Interviewer: The target is a winged helix DNA-binding protein from Actinomycetota: MSDADRHPLADLDETVHQRARLGILAVLVEHEEADFTRLKRALGLTDGNLGRHLEVLVDAGHVELRKGSDGRRARTWARITPQGERALAAEVDLLRRLLRLSDPPRPAEPSHTRGEHR

The starting binder is a nanobody: EVQLVESGGGLVQPGRSLTLSCAASGFTRIGRPMGWYRQAPGKQRELVAAIGLLGSNDADSVKGRFTISRDNAKNSIYLQMNSLRPEDTALYYCAISEKRSSSYLFYQKYAYWGQGTQVTVSS

Here is the predicted structure of the unmutated complex.
């Protein structure tokens, strides 16, 4: 009950709520695993920028990196961890709660009868 | 081993509402989408709603009337069914996708299934 009355931003996770890092996590939930090149292209990041943000996510336990060769050259691969999935889900939930605060006054969540008349 | 248990079905009059629940156990990676299928007698199963980490989608036949939601802490999904019609009469199944992907929820293969819960809409 008391958590339902807190402003959504009181629970903001700045590790996830950052433009590049949120984007990295979103791409990784779509593609179980992605290498550096794919992440850079998808998000418009430089090598240094991507590397720095990935390090923050690894230190937080949200992303794992592995290095290897796919037969032609060395690659760095990233994937989201179960902890990262939960952190991203919490961010999505926070954003949804924030949007509900800006909605016009009407039933916020399922009303057994209101959807029928709108 | 994955187990899915649906509940909340029943007999209701047209225009009324029901909430279905599905509890998952045996594995719990929330990155795998979950969904609700239904099967009316003599018809093939159809996906009516699905939910992933980044959002949800519903079939056109139930759009605006059914809402899928998820409680990640309980590994459960729900289907709020409003404005029920006789054609919604079916056995409703919970299912989990084979793969971890939040895109194209209606094109994924859902491989793990519950026993189903019956919804009957009649006067």
């Amino acid at each position: 009950m008391s958590d339902a009355d807190r402003h959504p931003l009181a629970d903001l996770d700045e590790t996830v709520h950052q433009r590049a890092r949120l984007g990295i996590l979103a791409v990784l939930v779509e593609h179980e695993e992605a290498d550096f090149t794919r992440l850079k292209r998808a998000l418009g990041l430089t090598d240094g920028n991507l590397g720095r943000h990935l390090e923050v996510l690894v230190d937080a336990g949200h992303v794992e990196l592995r290095k290897g060769s796919d037969g032609r050259r060395a690659r760095t691969w990233a994937r989201i961890t179960p902890q990262g999935e939960r952190a991203l889900a919490a961010e999505v939930d926070l954003l949804r709660r924030l949007l509900r605060l800006s909605d016009p006054p009407r039933p916020a969540e399922p009303s057994h009868t209101r959807g029928e008349h709108r | 081993e994955v187990q899915l248990v649906e509940s909340g079905g029943g007999l209701v009059q047209p225009g009324r509402s029901l909430t279905l629940s599905c509890a998952a156990s045996g594995f719990t990676r929330i990155g795998r989408p979950m969904g609700w299928y239904r099967q009316a007698p003599g018809k093939q199963r159809e996906l009516v709603a699905a939910i992933g980490l980044l959002g949800s989608n519903d079939a056109d036949s139930v759009k605006g009337r059914f809402t899928i939601s998820r409680d990640n802490a309980k590994n459960s999904i729900y289907l709020q069914m409003n404005s029920l019609r006789p054609e919604d009469t079916a056995l409703y199944y919970c299912a989990i996708s084979e793969k971890r992907s939040s895109s194209y929820l209606f094109y994924q293969k859902y491989a793990y299934w519950g026993q189903g819960t019956q919804v009957t809409v009649s006067s």

How does it sit on the target?

Designer: All structures and binding effects here are predicted by computation, not measured in a laboratory. Numbering is sequential along each chain, not by an antibody scheme.

The nanobody covers a mostly helical patch. In CDR1, Arg29 forms a salt bridge with target Glu85, Ile30 rests against target Glu85 and Arg86, and the Gly31 backbone hydrogen-bonds to that same glutamate. In CDR2, Leu53 and Leu54 cover hydrophobic surface at target Ala26, Val29, Leu88 and Ala89. In CDR3, Arg100 reaches target Glu32 and also pairs with Glu85.

Interviewer: What does Ser102Arg + Ser103Val do in the binder's CDR3?

Designer: Predicted affinity is much lower. Both serines lightly touch target Glu30, and Ser102 also grazes target Val29. The variant cannot be placed reliably, so its contacts offer no explanation.

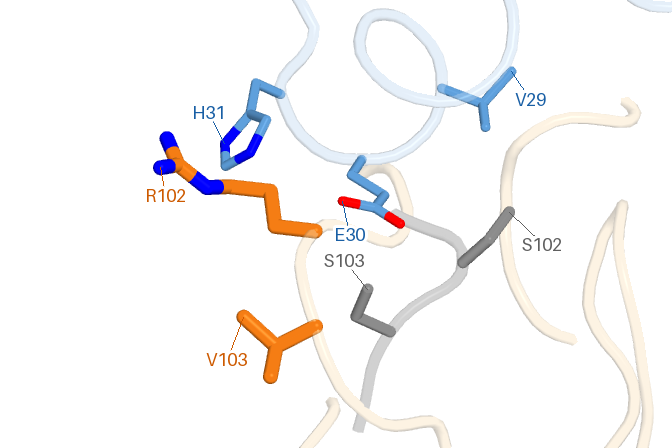
Ser102Arg + Ser103Val overlaid on the earlier pose, with old side chains gray, new ones orange, and target Val29, Glu30 and His31 blue. Only one of the repeated predictions is pictured each time, with dashes for its possible hydrogen bonds; the text counts only contacts that most of the models share.

Interviewer: And Ser56Thr + Lys99Arg + Ser102Arg + Ser103Val?

Designer: This also ranks far below the start. Ser56 in CDR2 has no stable target contact, and Lys99 in CDR3 only brushes target Glu32. Adding these conservative replacements to the previous pair still leaves the pose uncertain.

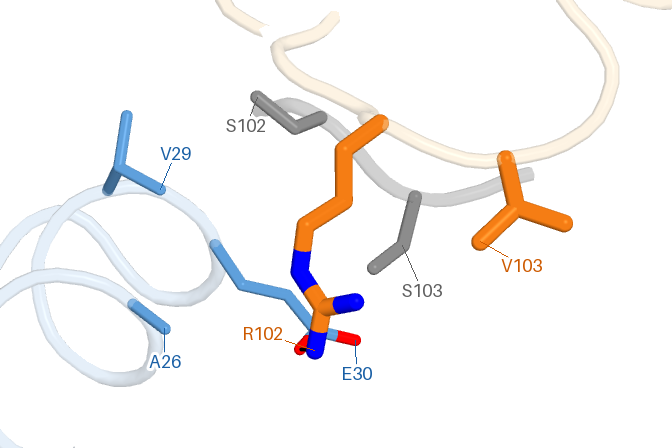
Ser102Arg + Ser103Val near target Ala26, Val29 and Glu30.

Interviewer: What about Gly55Asp + Ser102Thr?

Designer: It is expected to hurt. Gly55 in CDR2 just reaches target Arg96, so an aspartate might seem a natural partner, but no dependable pose supports that pairing. Ser102 changes beside target Val29 and Glu30 at the same time, so either replacement could be responsible.

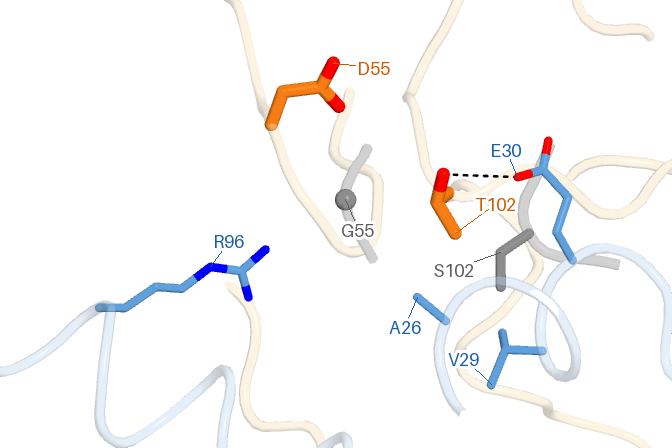
Gly55Asp + Ser102Thr with target Ala26, Val29, Glu30 and Arg96.

Interviewer: How does Ser101Gly fare in CDR3?

Designer: Predicted affinity is about the same, so the start remains the best design so far. The serine skims target Val29 and Glu30, whereas glycine makes a backbone-to-backbone hydrogen bond with Val29. Binder Ser102 gains hydrogen bonds to target Glu30, but binder Arg29 loses its packing against target Glu85, perhaps offsetting the gains.

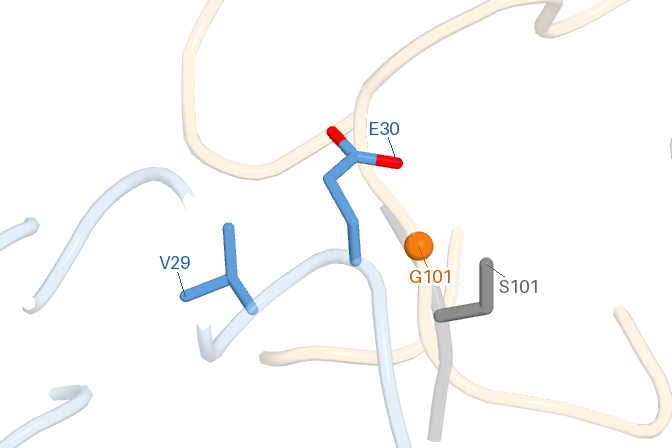
Ser101Gly beside target Val29 and Glu30.

Interviewer: What comes of Ile30Val + Leu53Ile + Ser101Gly + Ser103Val, across all three loops?

Designer: The predicted effect is positive, and this becomes the best design so far. Val30 keeps its predecessor's packing, while Ile53 trades target Val29 for Leu88, another hydrophobic partner. Gly101 touches the target only lightly, and Val103 has no lasting contact. The pose shifts, letting binder Arg32 pair with target Glu85 and binder Arg100 engage target Ile80. No single replacement can take the credit.

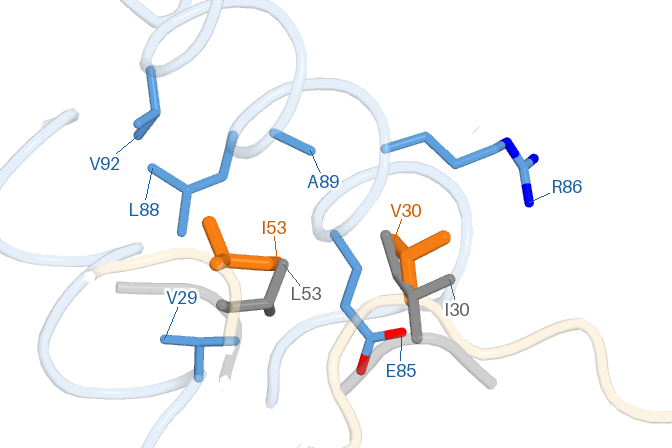
Ile30Val + Leu53Ile with target Val29, Glu85, Arg86, Leu88 and Ala89.

Interviewer: On that design, what does Ser56Thr + Ser102Arg + Tyr104Ala + Lys109Asp do?

Designer: It ranks far lower. Of the replaced residues, only Ser102 reaches the target, faintly, at Glu30. Ser56 in CDR2 and Tyr104 and Lys109 in CDR3 have no stable contacts. Without a trustworthy pose for the variant, the cause stays open.

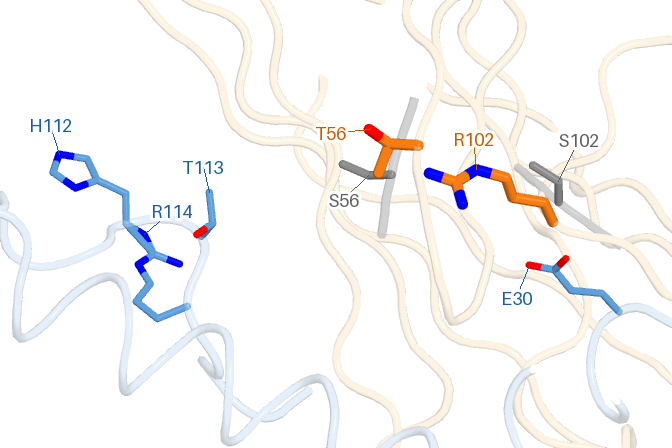
Ser56Thr + Ser102Arg with target Glu30, His112, Thr113 and Arg114.

Interviewer: And Arg100Leu + Ser102Arg in CDR3?

Designer: Predicted affinity is higher, and both replacements carry forward. Arg100 has a salt bridge to target Glu85 but also lies near the like charge of target Arg79. Leu100 instead rests against target Glu32, while Arg102 forms a salt bridge with target Glu30. As the pose shifts, binder Gly101 gains a backbone hydrogen bond to target Val29, and binder Arg32 loses its bridge to target Glu85.

Moving the positive charge may relieve repulsion while finding a new acidic partner. Since Ser102Arg also appears in combinations that rank far lower, its value seems to depend on its neighbours.

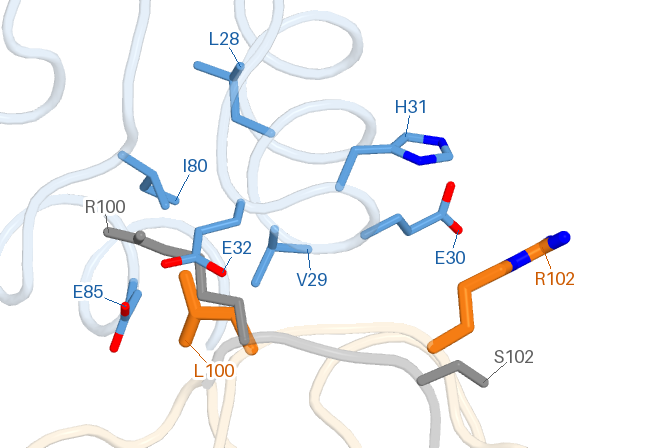
Arg100Leu + Ser102Arg with target Val29, Glu30, Glu32, Ile80 and Glu85.

Interviewer: What happens with Leu54Tyr + Arg102Glu?

Designer: The predicted effect is negative. Leu54 lies against target Ala26, Val29 and Glu30, whereas tyrosine contacts target Glu30 and Val92, with hydrogen bonds to Glu30 and, through its backbone, Arg96. Glu102 touches target Val29 but cannot keep the salt bridge, and binder Gly101 loses its backbone bond. An acid near target Glu30 is plausibly unfavorable, though this step does not separate the two replacements.

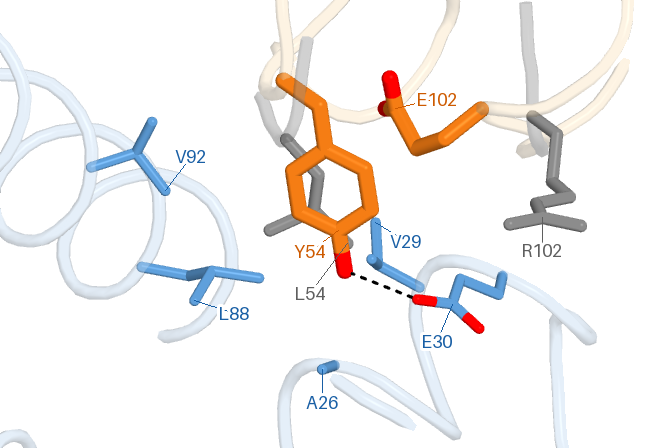
Leu54Tyr + Arg102Glu with target Ala26, Val29, Glu30 and Val92.

Interviewer: How about Arg32Tyr in CDR1?

Designer: It is expected to help, and it joins the best design so far. Neither the arginine, at this stage, nor the tyrosine holds a steady contact with the target. The pose shifts, but direct contacts do not explain the gain.

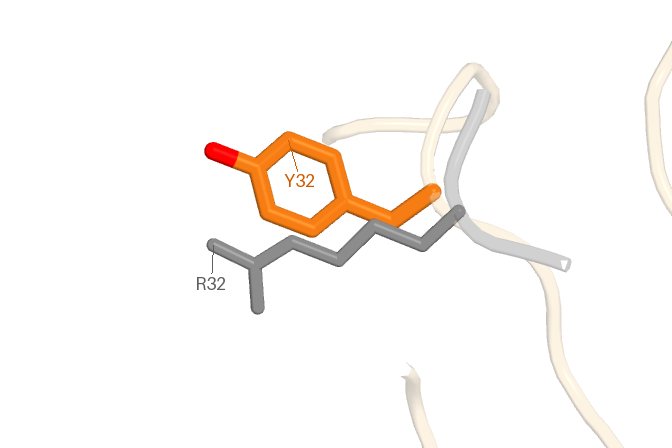
Arg32Tyr, with no target residue close enough to draw.

Interviewer: And Asn57Ala in CDR2?

Designer: The predicted effect is neutral, so Asn57 stays. The pose moves, but neither side chain consistently meets the target.

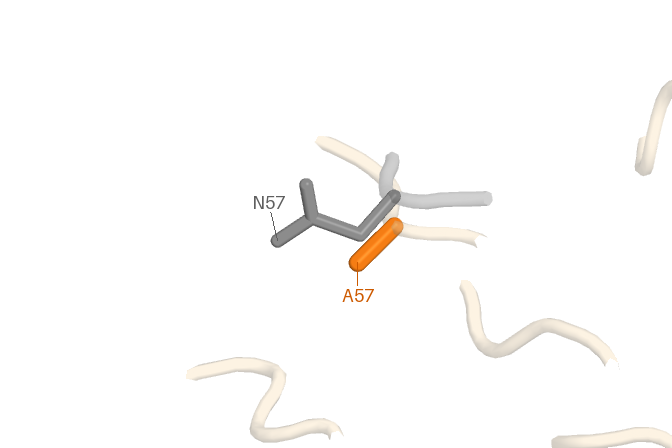
Asn57Ala, with no target residue in drawing range.

Interviewer: What does Arg29Gly do in CDR1?

Designer: Predicted affinity is far lower. Arg29 lies against target Pro82 and Glu85 and pairs with the latter's charge. Glycine has no side chain for either job, which may be why no reliable pose emerges.

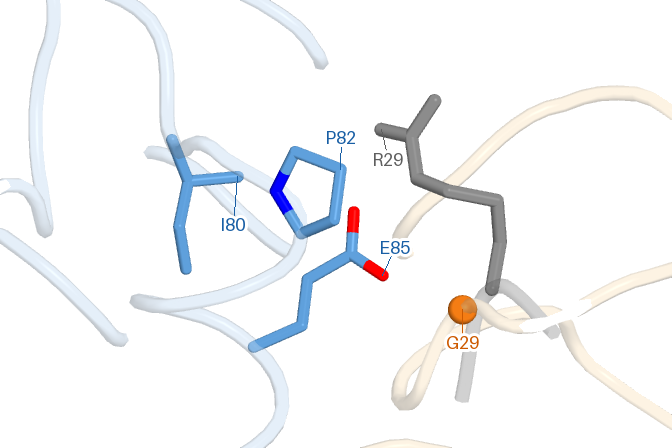
Arg29Gly overlaid on the earlier pose, near target Ile80, Pro82 and Glu85.

Interviewer: What about Glu98Lys + Leu100Ala in CDR3?

Designer: That ranks lower. Binder position 98 has no stable contact with either charge. Alanine only grazes target Val29 and Glu32, where leucine sits snugly against Glu32. The pose shifts, and binder Val30 loses a backbone hydrogen bond to target Glu85. Reduced packing is a plausible cause, but the charge reversal could contribute.

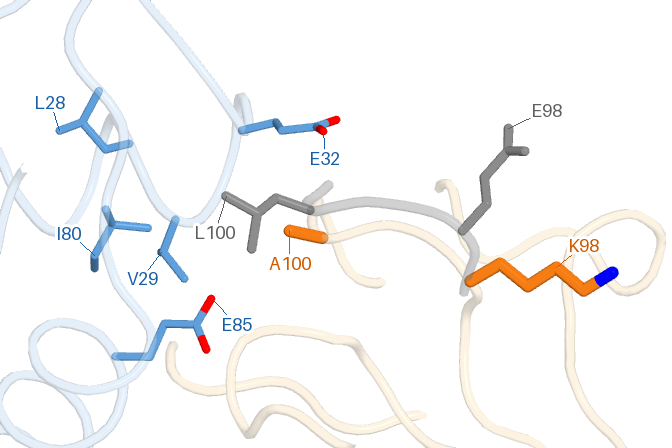
Glu98Lys + Leu100Ala with target Val29, Glu32 and Glu85.

Interviewer: How does Lys99His fare in the same loop?

Designer: It is expected to hurt badly. Lys99 has only a glancing contact with target Glu32, and the variant has no well-defined placement. Losing positive charge near an acidic surface might matter, but so slight a contact does not explain so large a drop.

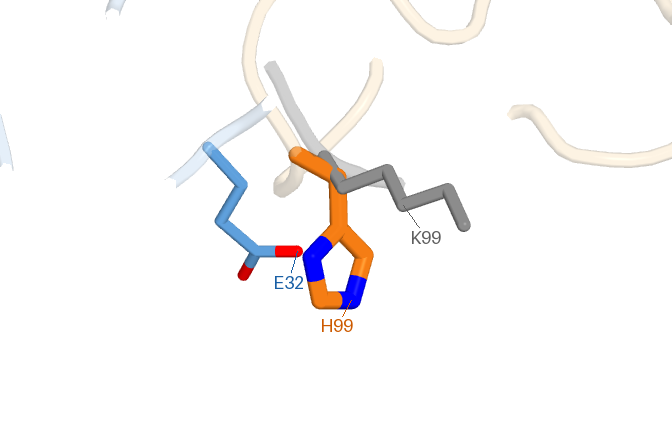
Lys99His overlaid on the earlier pose, beside target Glu32.

Interviewer: And Leu100Ile?

Designer: The predicted effect is strongly negative. Isoleucine still meets target Glu32, but the pose shifts and backbone hydrogen bonds disappear, from binder Val30 to target Glu85 and from binder Gly101 to target Val29. Isoleucine branches closer to the backbone than leucine, which may change how CDR3 settles.

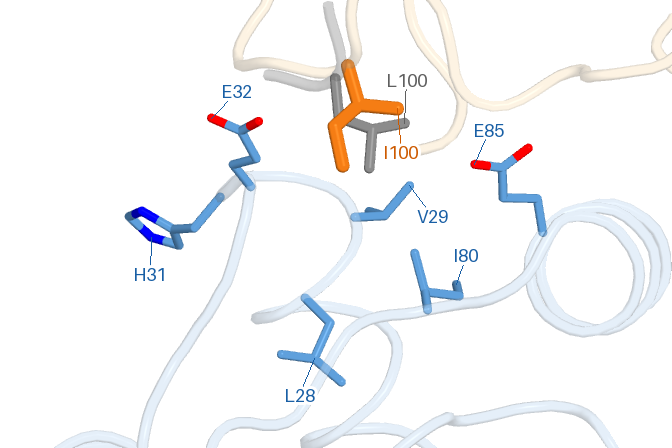
Leu100Ile with target Val29, Glu32, Ile80 and Glu85.

Interviewer: What comes of Gly101Glu?

Designer: It ranks much lower. Gly101 bonds to the backbone of target Val29, while the glutamate variant cannot be positioned with confidence. A larger side chain may obstruct that close approach, and its charge may repel target Glu30.

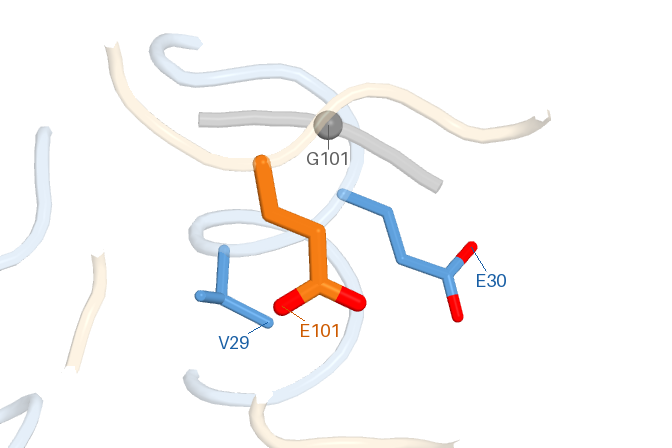
Gly101Glu near target Val29 and Glu30.

Interviewer: What does Arg29Tyr do in CDR1?

Designer: Predicted affinity is much lower, and the pose is uncertain. Tyrosine offers bulk that could cover target Pro82, but no charge for target Glu85. Together with the glycine result, this suggests that arginine's charge or flexible reach matters more than size alone.

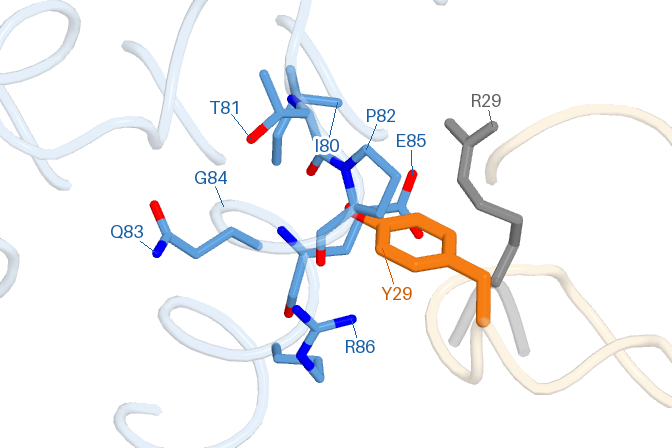
Arg29Tyr overlaid on the earlier pose, near target Ile80, Pro82, Glu85 and Arg86.

Interviewer: How about Tyr104Ala alone in CDR3?

Designer: It ranks higher and becomes the best design so far. Neither residue has a lasting target contact, but the pose shifts and binder Ile53 gains packing against target Val92. Removing the ring may help indirectly by letting the nanobody settle differently. Its earlier appearance in a far lower-ranking combination shows how a group can hide a useful replacement.

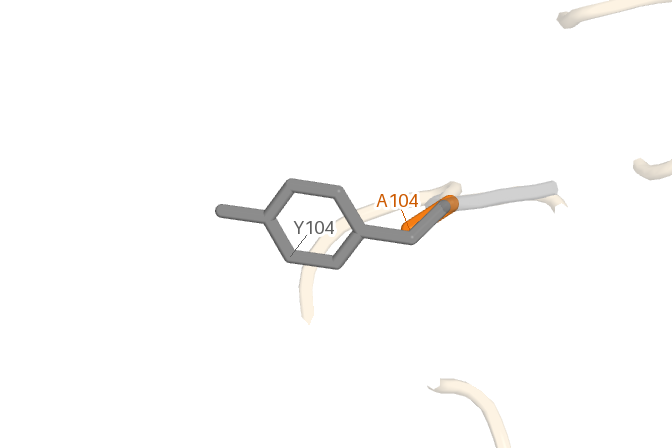
Tyr104Ala, with the old binder overlaid on the new pose and no target residue close enough to draw.

Interviewer: And Gly31Lys in CDR1?

Designer: The predicted effect is large and negative. Lysine makes a salt bridge with target Glu32 and leans on target Glu85, but the glycine's backbone hydrogen bond to Glu85 is gone. In the shifted pose, binder Ile53 leaves target Val92 and binder Gly101 loses its bond to target Val29. The new charge pair apparently cannot make up for the disturbed fit.

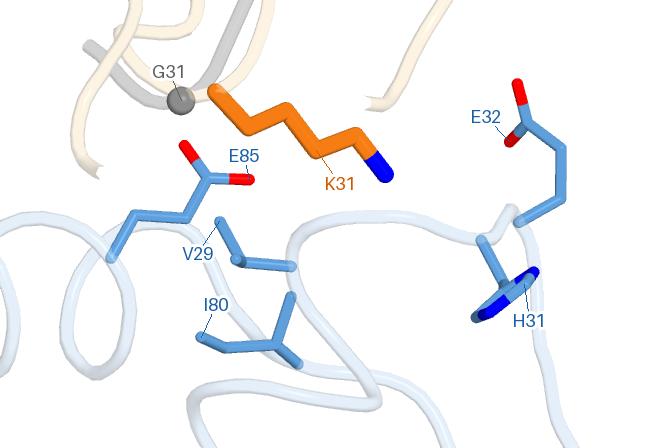
Gly31Lys with target Val29, Glu32 and Glu85.

Interviewer: Which design is best overall?

Designer: The one carrying Ile30Val + Arg32Tyr + Leu53Ile + Arg100Leu + Ser101Gly + Ser102Arg + Ser103Val + Tyr104Ala. Its predicted affinity is far higher than the start's, and its interface is modelled with confidence.

Its sequence is: EVQLVESGGGLVQPGRSLTLSCAASGFTRVGYPMGWYRQAPGKQRELVAAIGILGSNDADSVKGRFTISRDNAKNSIYLQMNSLRPEDTALYYCAISEKLGRVALFYQKYAYWGQGTQVTVSS

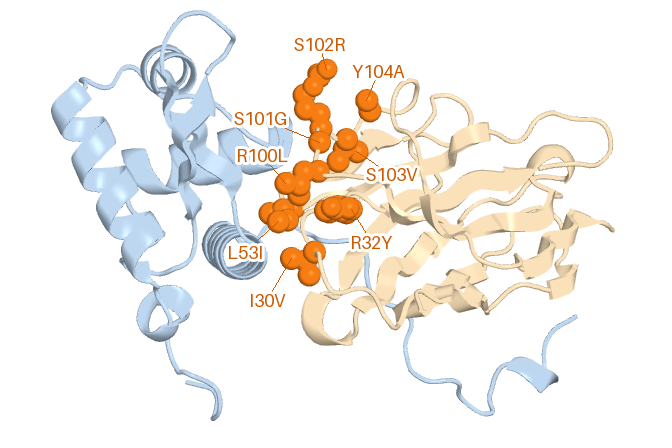
The whole final complex, with the target pale blue, the binder pale orange and side chains that differ from the start as orange spheres.

Interviewer: What does this target want from a binder?

Designer: The predictions favor a CDR1 built around target Glu85, with Arg29 supplying a salt bridge and Val30 and Gly31 supplying backbone hydrogen bonds. In CDR2, they favor aliphatic side chains: Ile53 against target Leu88, Ala89 and Val92, and Leu54 against target Ala26, Val29 and Glu30.

In CDR3, they favor keeping Lys99, with Leu100 against target Val29 and Glu32, Gly101 bonded to the target's Val29 backbone, and Arg102 beside target Glu30, though the final model shows packing there without the salt bridge. Away from direct contact, binder Tyr32 and Ala104 are preferred.

They argue against replacing binder Arg29, putting a long side chain at 31, shrinking or rebranching Leu100, or placing acids at 101 or 102, although the evidence on shrinking 100 and on an acid at 102 comes from paired replacements. New side-chain contacts are not expected to pay off when they cost the backbone hydrogen bonds to target Val29 and Glu85.